User: The target is ABC-three component system middle component 6, from Pseudomonadota.

Target sequence: MLLPREQSPWNCGYYLGAMALQALSQAPASKLDLPSLQDQMSLLTKRPISPTQVVAAAAWLYLIDAVRLDETGALQKCN

Starting antibody Fv, with heavy (HC) and light (LC) chains each numbered sequentially: VH: QVQLVESGAEVKKPGSSVKVSCKASGGLFPFSFFSWVRQAPGRGLEWMGRFIAFYDTANYAQNFPGRVTITADKSTSTVYMELRSLTSDDTAVYYCARLDGFTLEEVWGQGTMVTVSS VL: AIRMTQSPSTLSASVGDRVTITCRASQTVKNYLAWYQQKPGKAPKLLIYDASTLQSGVPSRFSGSGSGTEFTLTISSLQPDDFATYYCQQDNFFTTSTFGQGTRLEIK

Backbone model:
Amino acid sequence: MLLPREQSPWNCGYYLGAMALQALSQAPASKLDLPSLQDQMSLLTKRPISPTQVVAAAAWLYLIDAVRLDETGALQKCN
Amino acid sequence: QVQLVESGAEVKKPGSSVKVSCKASGGLFPFSFFSWVRQAPGRGLEWMGRFIAFYDTANYAQNFPGRVTITADKSTSTVYMELRSLTSDDTAVYYCARLDGFTLEEVWGQGTMVTVSS
Amino acid sequence: AIRMTQSPSTLSASVGDRVTITCRASQTVKNYLAWYQQKPGKAPKLLIYDASTLQSGVPSRFSGSGSGTEFTLTISSLQPDDFATYYCQQDNFFTTSTFGQGTRLEIK
Repeated sequence: MLLPREQSPWNCGYYLGAMALQALSQAPASKLDLPSLQDQMSLLTKRPISPTQVVAAAAWLYLIDAVRLDETGALQKCN
Repeated sequence: QVQLVESGAEVKKPGSSVKVSCKASGGLFPFSFFSWVRQAPGRGLEWMGRFIAFYDTANYAQNFPGRVTITADKSTSTVYMELRSLTSDDTAVYYCARLDGFTLEEVWGQGTMVTVSS
Repeated sequence: AIRMTQSPSTLSASVGDRVTITCRASQTVKNYLAWYQQKPGKAPKLLIYDASTLQSGVPSRFSGSGSGTEFTLTISSLQPDDFATYYCQQDNFFTTSTFGQGTRLEIK
């Protein structure tokens, strides 16, 4: 499981994961639907965030148990 | 460990529709991108569309206007591609491919042969 | 739709040769360019994504370069396992995707 360092989703996912978590912490009930999460991450990073970047960030947070997906597909901070 | 299993070969008449399934086992379905790609015998690869599981949305190639619908059943981790108004030009192997949104690993199904003949 | 044109259509080469295949886009695709290898009767295999990033498990003799509208795939020392058809693909995940028409690499 090796990813290229400069352009790997892992590097982007870790940084963008922190931005996603910050966006969730600022949201009511620490929960955002996916278009809202993408918008908030764009605001926090001051750049357009692609669908692949949102998914990489969400996957990283999910793998470390920081978030969960509900049945509607919204992302919610676990604590 | 991620595997994609496509539905079996089909023989169809012109004017009918075909719906090919692609079942993903292993991996995390919500963080996956699925592509449908076809290849006519002796021809090149032709991209048909993509399903983005995280957004529950699909994008379609312009050269199949109104003829392709890509859907998913999250409970079974299965993606479907339906192609309508078949002609003999649609005879091809239909592949699904899954891209893991985190690792960028890509896995392909075995391909589904669809034959359109009168 | 963005047209992707590969050259050459067919390339004959010997084991050990350095080969290059080019792919040209009808408009800029930035670095959202992938390269695939396909052998007869098999599904395509991803080699390179984001123009120059080597997929896991792909030998280091494969490399990609370019941006914007012009891209190359290079095999530094051709091996017997490398005789196949190669495709470029543009895909930025925001819009639609397109494959090039393919380049068949055959033994000389």

Reply: All structures and binding effects here are computed, not measured.

User: The first step is LC Asp50His. What happens?

Reply: Predicted binding is reduced. LC Asp50 has no stable contact with the target, and with histidine the complex cannot be modelled reliably, so the cause is unclear.

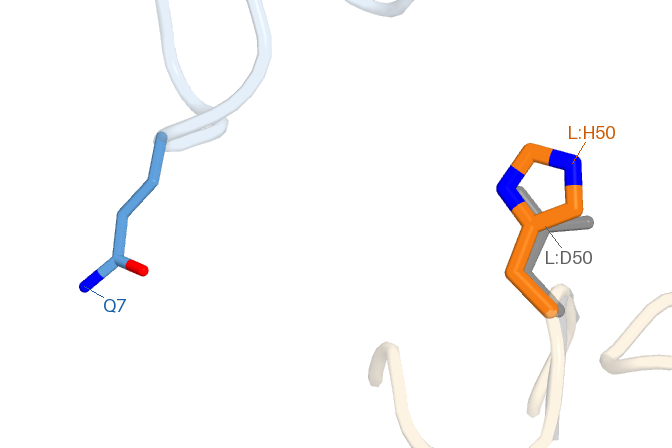
LC Asp50His near target Gln7, with the old side chain gray, the new one orange and target residues blue. Only one of the repeated predictions is pictured each time, with dashes for its possible hydrogen bonds; a bond that most other predictions lack is treated as absent in the text.

User: What about HC Gly101Ala with HC Phe102Val?

Reply: Predicted binding is essentially unchanged, and the template stays. The antibody sits differently, with HC Val102 against target Pro9, whereas phenylalanine covers target Ala59, Trp60 and Leu63. Both glycine and alanine at HC 101 only graze the helix around target Val55.

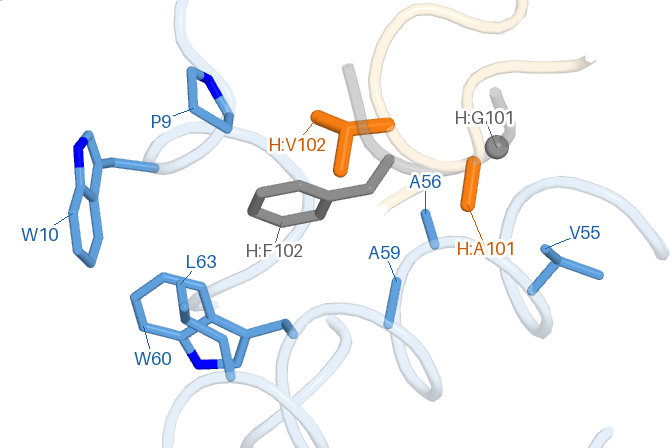
HC Gly101Ala and Phe102Val with target Pro9, Trp10, Val55, Ala56, Ala59, Trp60 and Leu63.

User: And HC Thr103Trp with LC Asp50Leu?

Reply: The pair is disfavored by the calculation. Neither original residue touches the target consistently, and the variant has no dependable pose, so contacts cannot explain the loss.

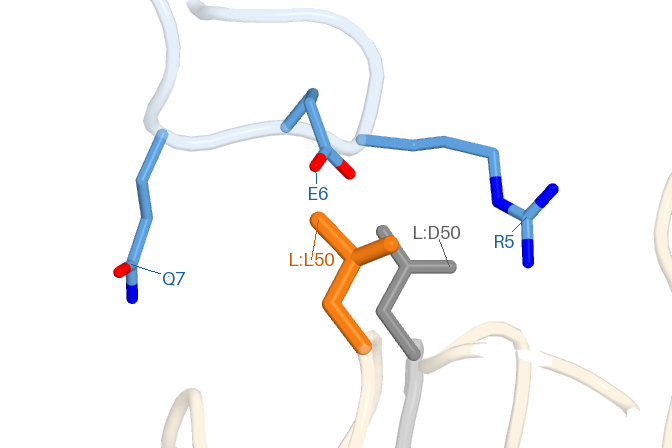
LC Asp50Leu near target Arg5, Glu6 and Gln7.

User: How do HC Ala53Gly and LC Phe94Trp fare?

Reply: Predicted binding is stronger, and this becomes the template. In CDR-L3, LC Phe94 rests on target Ser50 and Pro51. With the pose shifted, tryptophan spans target Leu34, Pro35, Pro51 and Val55 and hydrogen-bonds to Gln38, which LC Tyr32 now bonds to as well. A broad ring with an NH donor plausibly suits this nonpolar patch and its polar edge. HC 53 makes no steady contact either way, though its share cannot be separated.

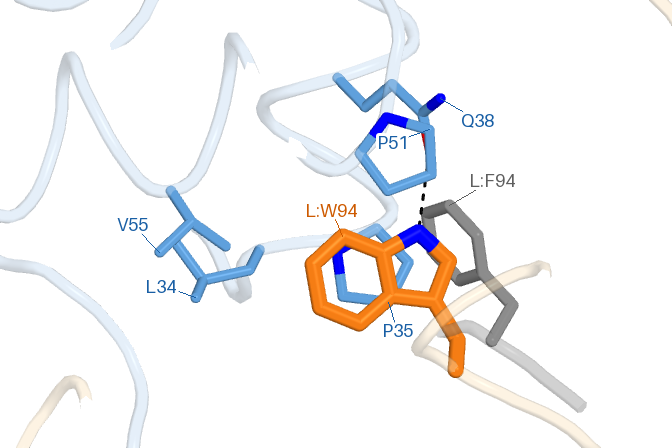
LC Phe94Trp with target Leu34, Pro35, Gln38, Pro51 and Val55, the old binder overlaid on the new pose.

User: What does HC Leu99Trp do?

Reply: It is predicted to be helpful and is carried forward. The leucine, in CDR-H3, has no lasting contact, while tryptophan reaches target Thr52 and Val55. HC Phe31 also regains Val55, lost in the previous step. The larger ring probably fills empty space against this helix.

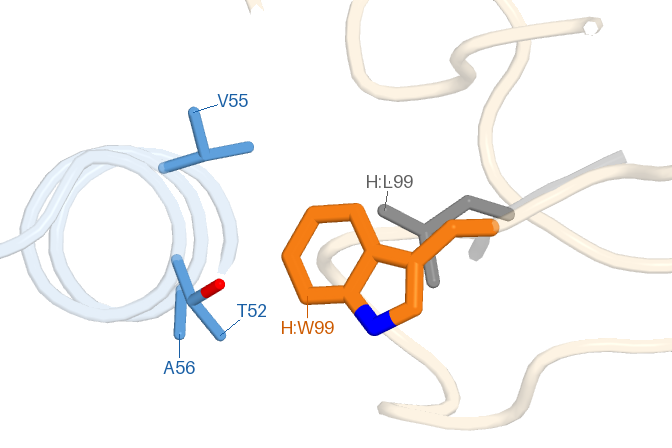
HC Leu99Trp beside target Thr52, Val55 and Ala56.

User: Next, HC Phe31Tyr with HC Tyr55Gln?

Reply: That design is inferior by the score. At HC 31, in CDR-H1, tyrosine keeps target Ala58, Ala59 and Tyr62 but loses Val55. In CDR-H2, glutamine gives up HC Tyr55's packing on target Gly73 and its hydrogen bond to the Leu34 backbone. Either loss could be responsible.

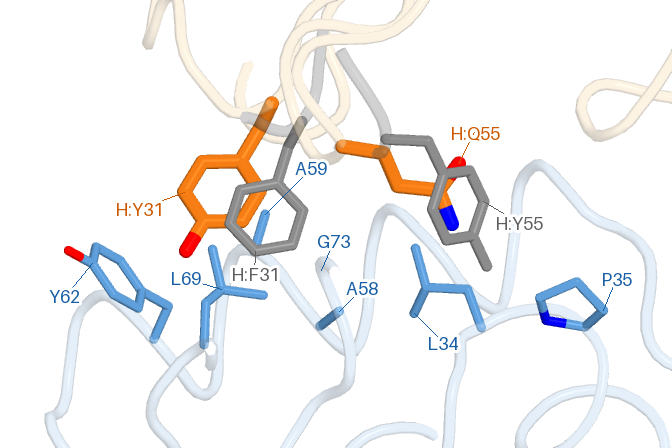
HC Phe31Tyr and Tyr55Gln with target Leu34, Pro35, Ala58, Ala59, Tyr62, Leu69 and Gly73.

User: What about HC Leu104Trp with LC Asp50Glu?

Reply: Predicted binding is weaker. HC Trp104 adds target Thr52 to the leucine's Ala56 contact, and LC Glu50 keeps the hydrogen bonds that aspartate now makes to target Ser50 and Thr52. However, HC Pro30, Phe54 and Tyr55 lose contacts, so the added bulk may unsettle the fit elsewhere.

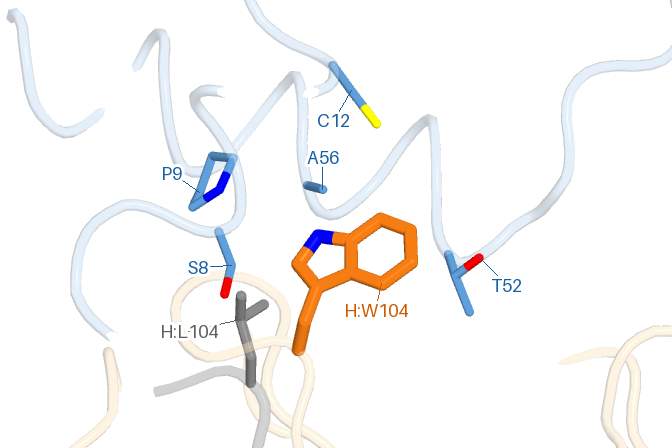
HC Leu104Trp with target Ser8, Pro9, Cys12, Thr52 and Ala56.

User: And HC Phe102Tyr with LC Phe93Leu?

Reply: The calculation favors them, and both join the template. Either ring at HC 102 lies on target Leu63, while LC Leu93 keeps target Pro51 but releases Thr52. With other contacts lost too, the contacts do not account for the gain.

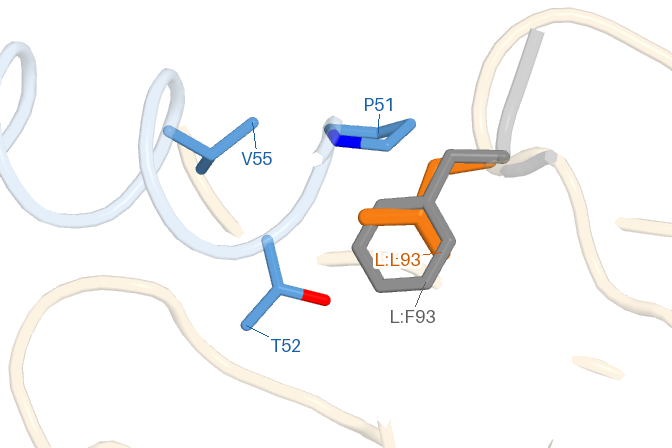
LC Phe93Leu beside target Pro51, Thr52 and Val55.

User: What happens with HC Phe31Val?

Reply: Predicted binding is greatly reduced. Phenylalanine covers target Val55, Ala58, Ala59 and Tyr62, whereas valine reaches only Ala59 and Tyr62. Small alanines leave room on a helix face for a ring, and valine seems too short to fill it.

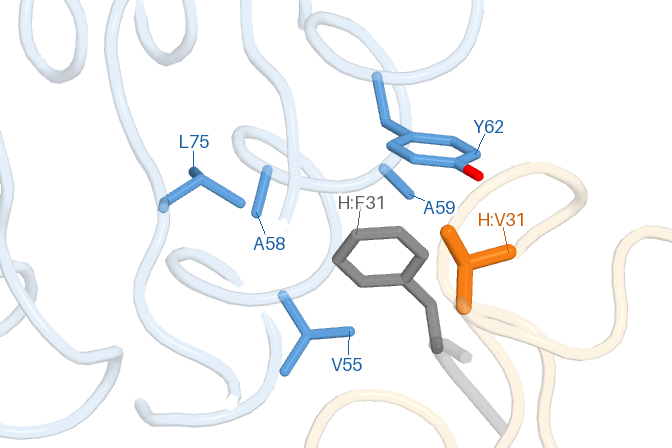
HC Phe31Val with target Val55, Ala58, Ala59, Tyr62 and Leu75.

User: And serine there, HC Phe31Ser?

Reply: It is predicted to be harmful. Serine retains only target Ala59, again suggesting that the ring's coverage matters. The contacts do not explain why it costs less than valine.

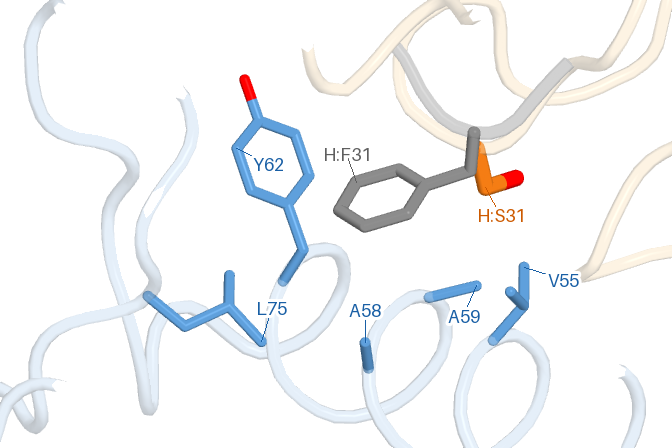
HC Phe31Ser with target Val55, Ala58, Ala59, Tyr62 and Leu75.

User: How about HC Asp56Gly with LC Asp50Asn?

Reply: Predicted binding is improved, giving a new template. HC 56 has no steady contact before or after. In CDR-L2, LC Asn50 merely brushes target Ser50 and Thr52, giving up aspartate's hydrogen bond to Ser50. Meanwhile HC Phe31 gains target Leu69, and LC Leu93 gains Thr52. Shedding negative charge near a largely nonpolar surface may help, but neither mutation can be credited alone.

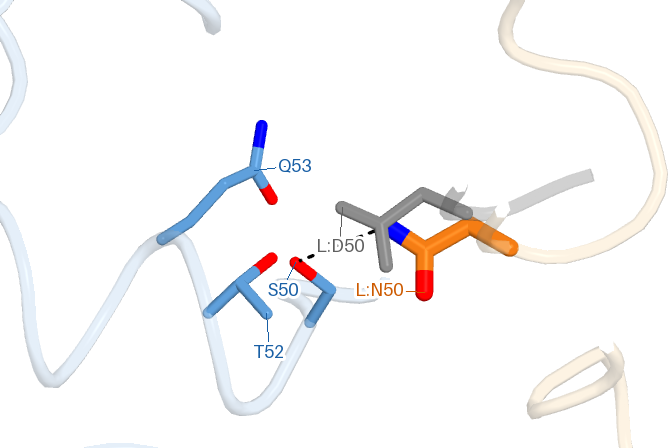
LC Asp50Asn beside target Ser50, Thr52 and Gln53.

User: What do HC Gly101Met and HC Leu104Met do?

Reply: Together they are strongly disfavored by the calculation. In the template, HC Gly101 skims target Val55, Ala56 and Ala59, and HC Leu104 leans on Ala56. A long side chain replacing glycine might crowd that helix, but the variant's pose is too uncertain to tell.

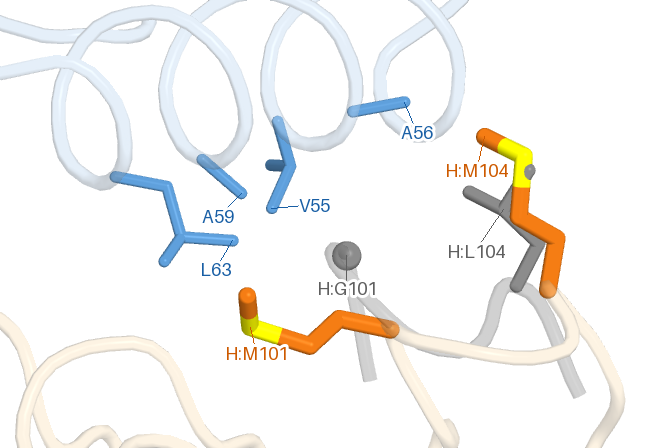
HC Gly101Met and Leu104Met overlaid on the template pose, with target Val55, Ala56, Ala59 and Leu63.

User: And HC Phe31His with HC Phe54Ile?

Reply: Predicted binding is much weaker. The template's HC Phe31 covers the patch from target Val55 to Leu69, and HC Phe54 touches Leu34 and Leu69. A more polar ring and a smaller, branched side chain may cover these poorly, though no trustworthy pose is available to show it.

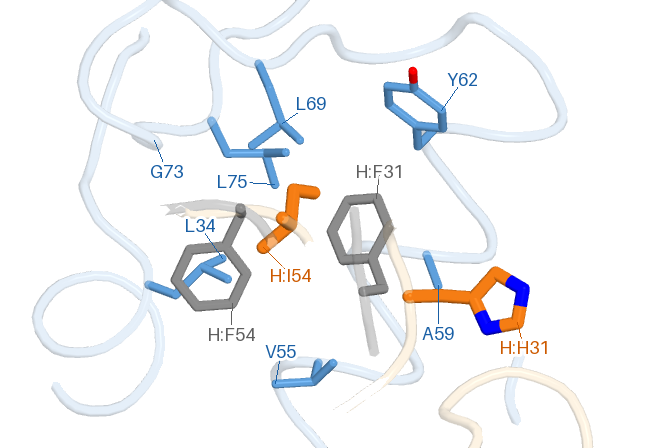
HC Phe31His and Phe54Ile overlaid on the template pose, with target Leu34, Val55, Ala59, Tyr62, Leu69, Gly73 and Leu75.

User: What about HC Gly101Asp?

Reply: It is far inferior by the score. The antibody adopts another pose, where the aspartate touches and hydrogen-bonds to target Thr52. The nonpolar Val55, Ala56 and Ala59 beside the original glycine probably cannot accommodate a charge.

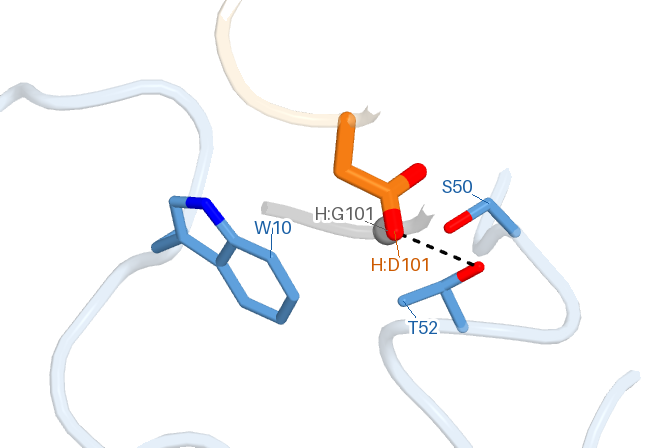
HC Gly101Asp with target Trp10, Ser50 and Thr52, the old binder overlaid on the new pose.

User: How do LC Ser56Asp and LC Trp94Val fare?

Reply: They are predicted to be very harmful. LC Asp56 forms a salt bridge with target Arg5, which serine hardly reaches. LC Val94, however, loses all of tryptophan's packing and its hydrogen bond to target Gln38. That loss likely outweighs the new charge pair.

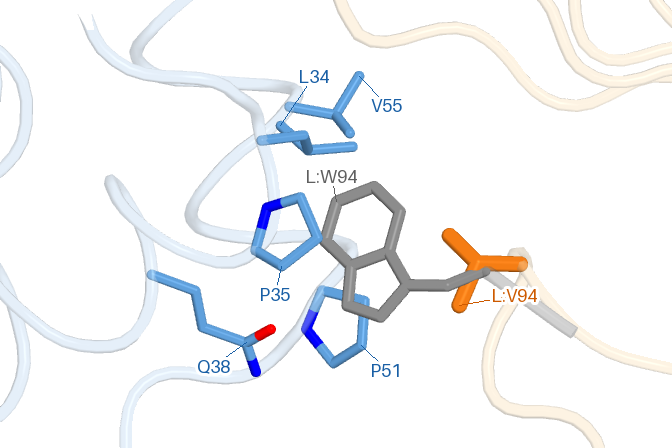
LC Trp94Val with target Leu34, Pro35, Gln38, Pro51 and Val55.

User: And HC Tyr102Trp with LC Tyr49Asp?

Reply: Predicted binding is about the same, so the template stays. HC Trp102 adds target Trp60 to the Leu63 contact. In the framework, LC Asp49 loses tyrosine's packing on target Arg5 and only grazes Thr52. The effects may cancel, or both may be small.

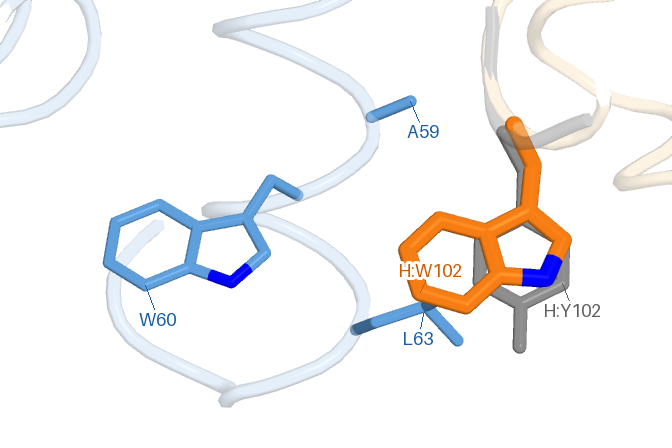
HC Tyr102Trp beside target Ala59, Trp60 and Leu63.

User: What does HC Tyr102Phe do alone?

Reply: It is predicted to be harmless but brings no gain, and is not kept. Phenylalanine touches target Trp60 as well as Leu63, while HC Leu28 loses Leu63. The hydroxyl appears dispensable, which suggests that LC Phe93Leu supplied the earlier gain when paired with HC Phe102Tyr.

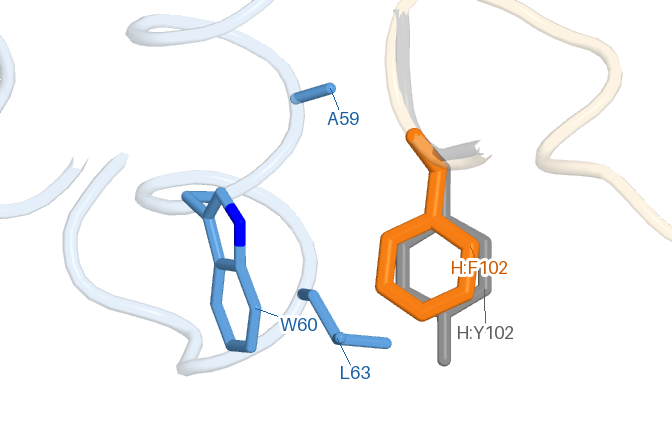
HC Tyr102Phe beside target Ala59, Trp60 and Leu63.

User: Which design is best overall?

Reply: It is the template carrying HC Ala53Gly, Asp56Gly, Leu99Trp and Phe102Tyr, with LC Asp50Asn, Phe93Leu and Phe94Trp. Its predicted binding is far stronger than the starting antibody's, and its interface is modelled with confidence.

Final sequences: VH: QVQLVESGAEVKKPGSSVKVSCKASGGLFPFSFFSWVRQAPGRGLEWMGRFIGFYGTANYAQNFPGRVTITADKSTSTVYMELRSLTSDDTAVYYCARWDGYTLEEVWGQGTMVTVSS VL: AIRMTQSPSTLSASVGDRVTITCRASQTVKNYLAWYQQKPGKAPKLLIYNASTLQSGVPSRFSGSGSGTEFTLTISSLQPDDFATYYCQQDNLWTTSTFGQGTRLEIK

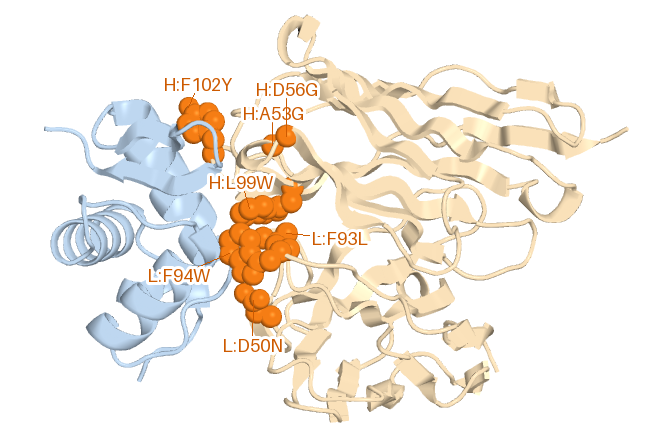
The whole final complex, with the target pale blue, the binder pale orange and the mutated side chains as orange spheres.

User: What does this target want from a binder?

Reply: The predictions favor large aromatic side chains on its nonpolar helical surface. Phenylalanine at HC 31 covers target Val55, Ala58, Ala59, Tyr62 and Leu69, and tryptophan at HC 99 lies against Thr52 and Val55. Tryptophan at LC 94 covers the target's Leu34, Pro35 and Pro51 patch and, like LC Tyr32, hydrogen-bonds to Gln38.

Around these, HC Leu28, HC Phe54, HC Leu104 and LC Leu93 add nonpolar packing. HC 102, on target Leu63, appears to accept any of phenylalanine, tyrosine or tryptophan. Small, uncharged residues seem to suit HC 101, and the best design has neutral residues at HC 56 and LC 50.

The predictions argue against shrinking HC 31 or LC 94, placing a negative charge or probably a long side chain at HC 101, and giving up broad packing for an isolated hydrogen bond or salt bridge.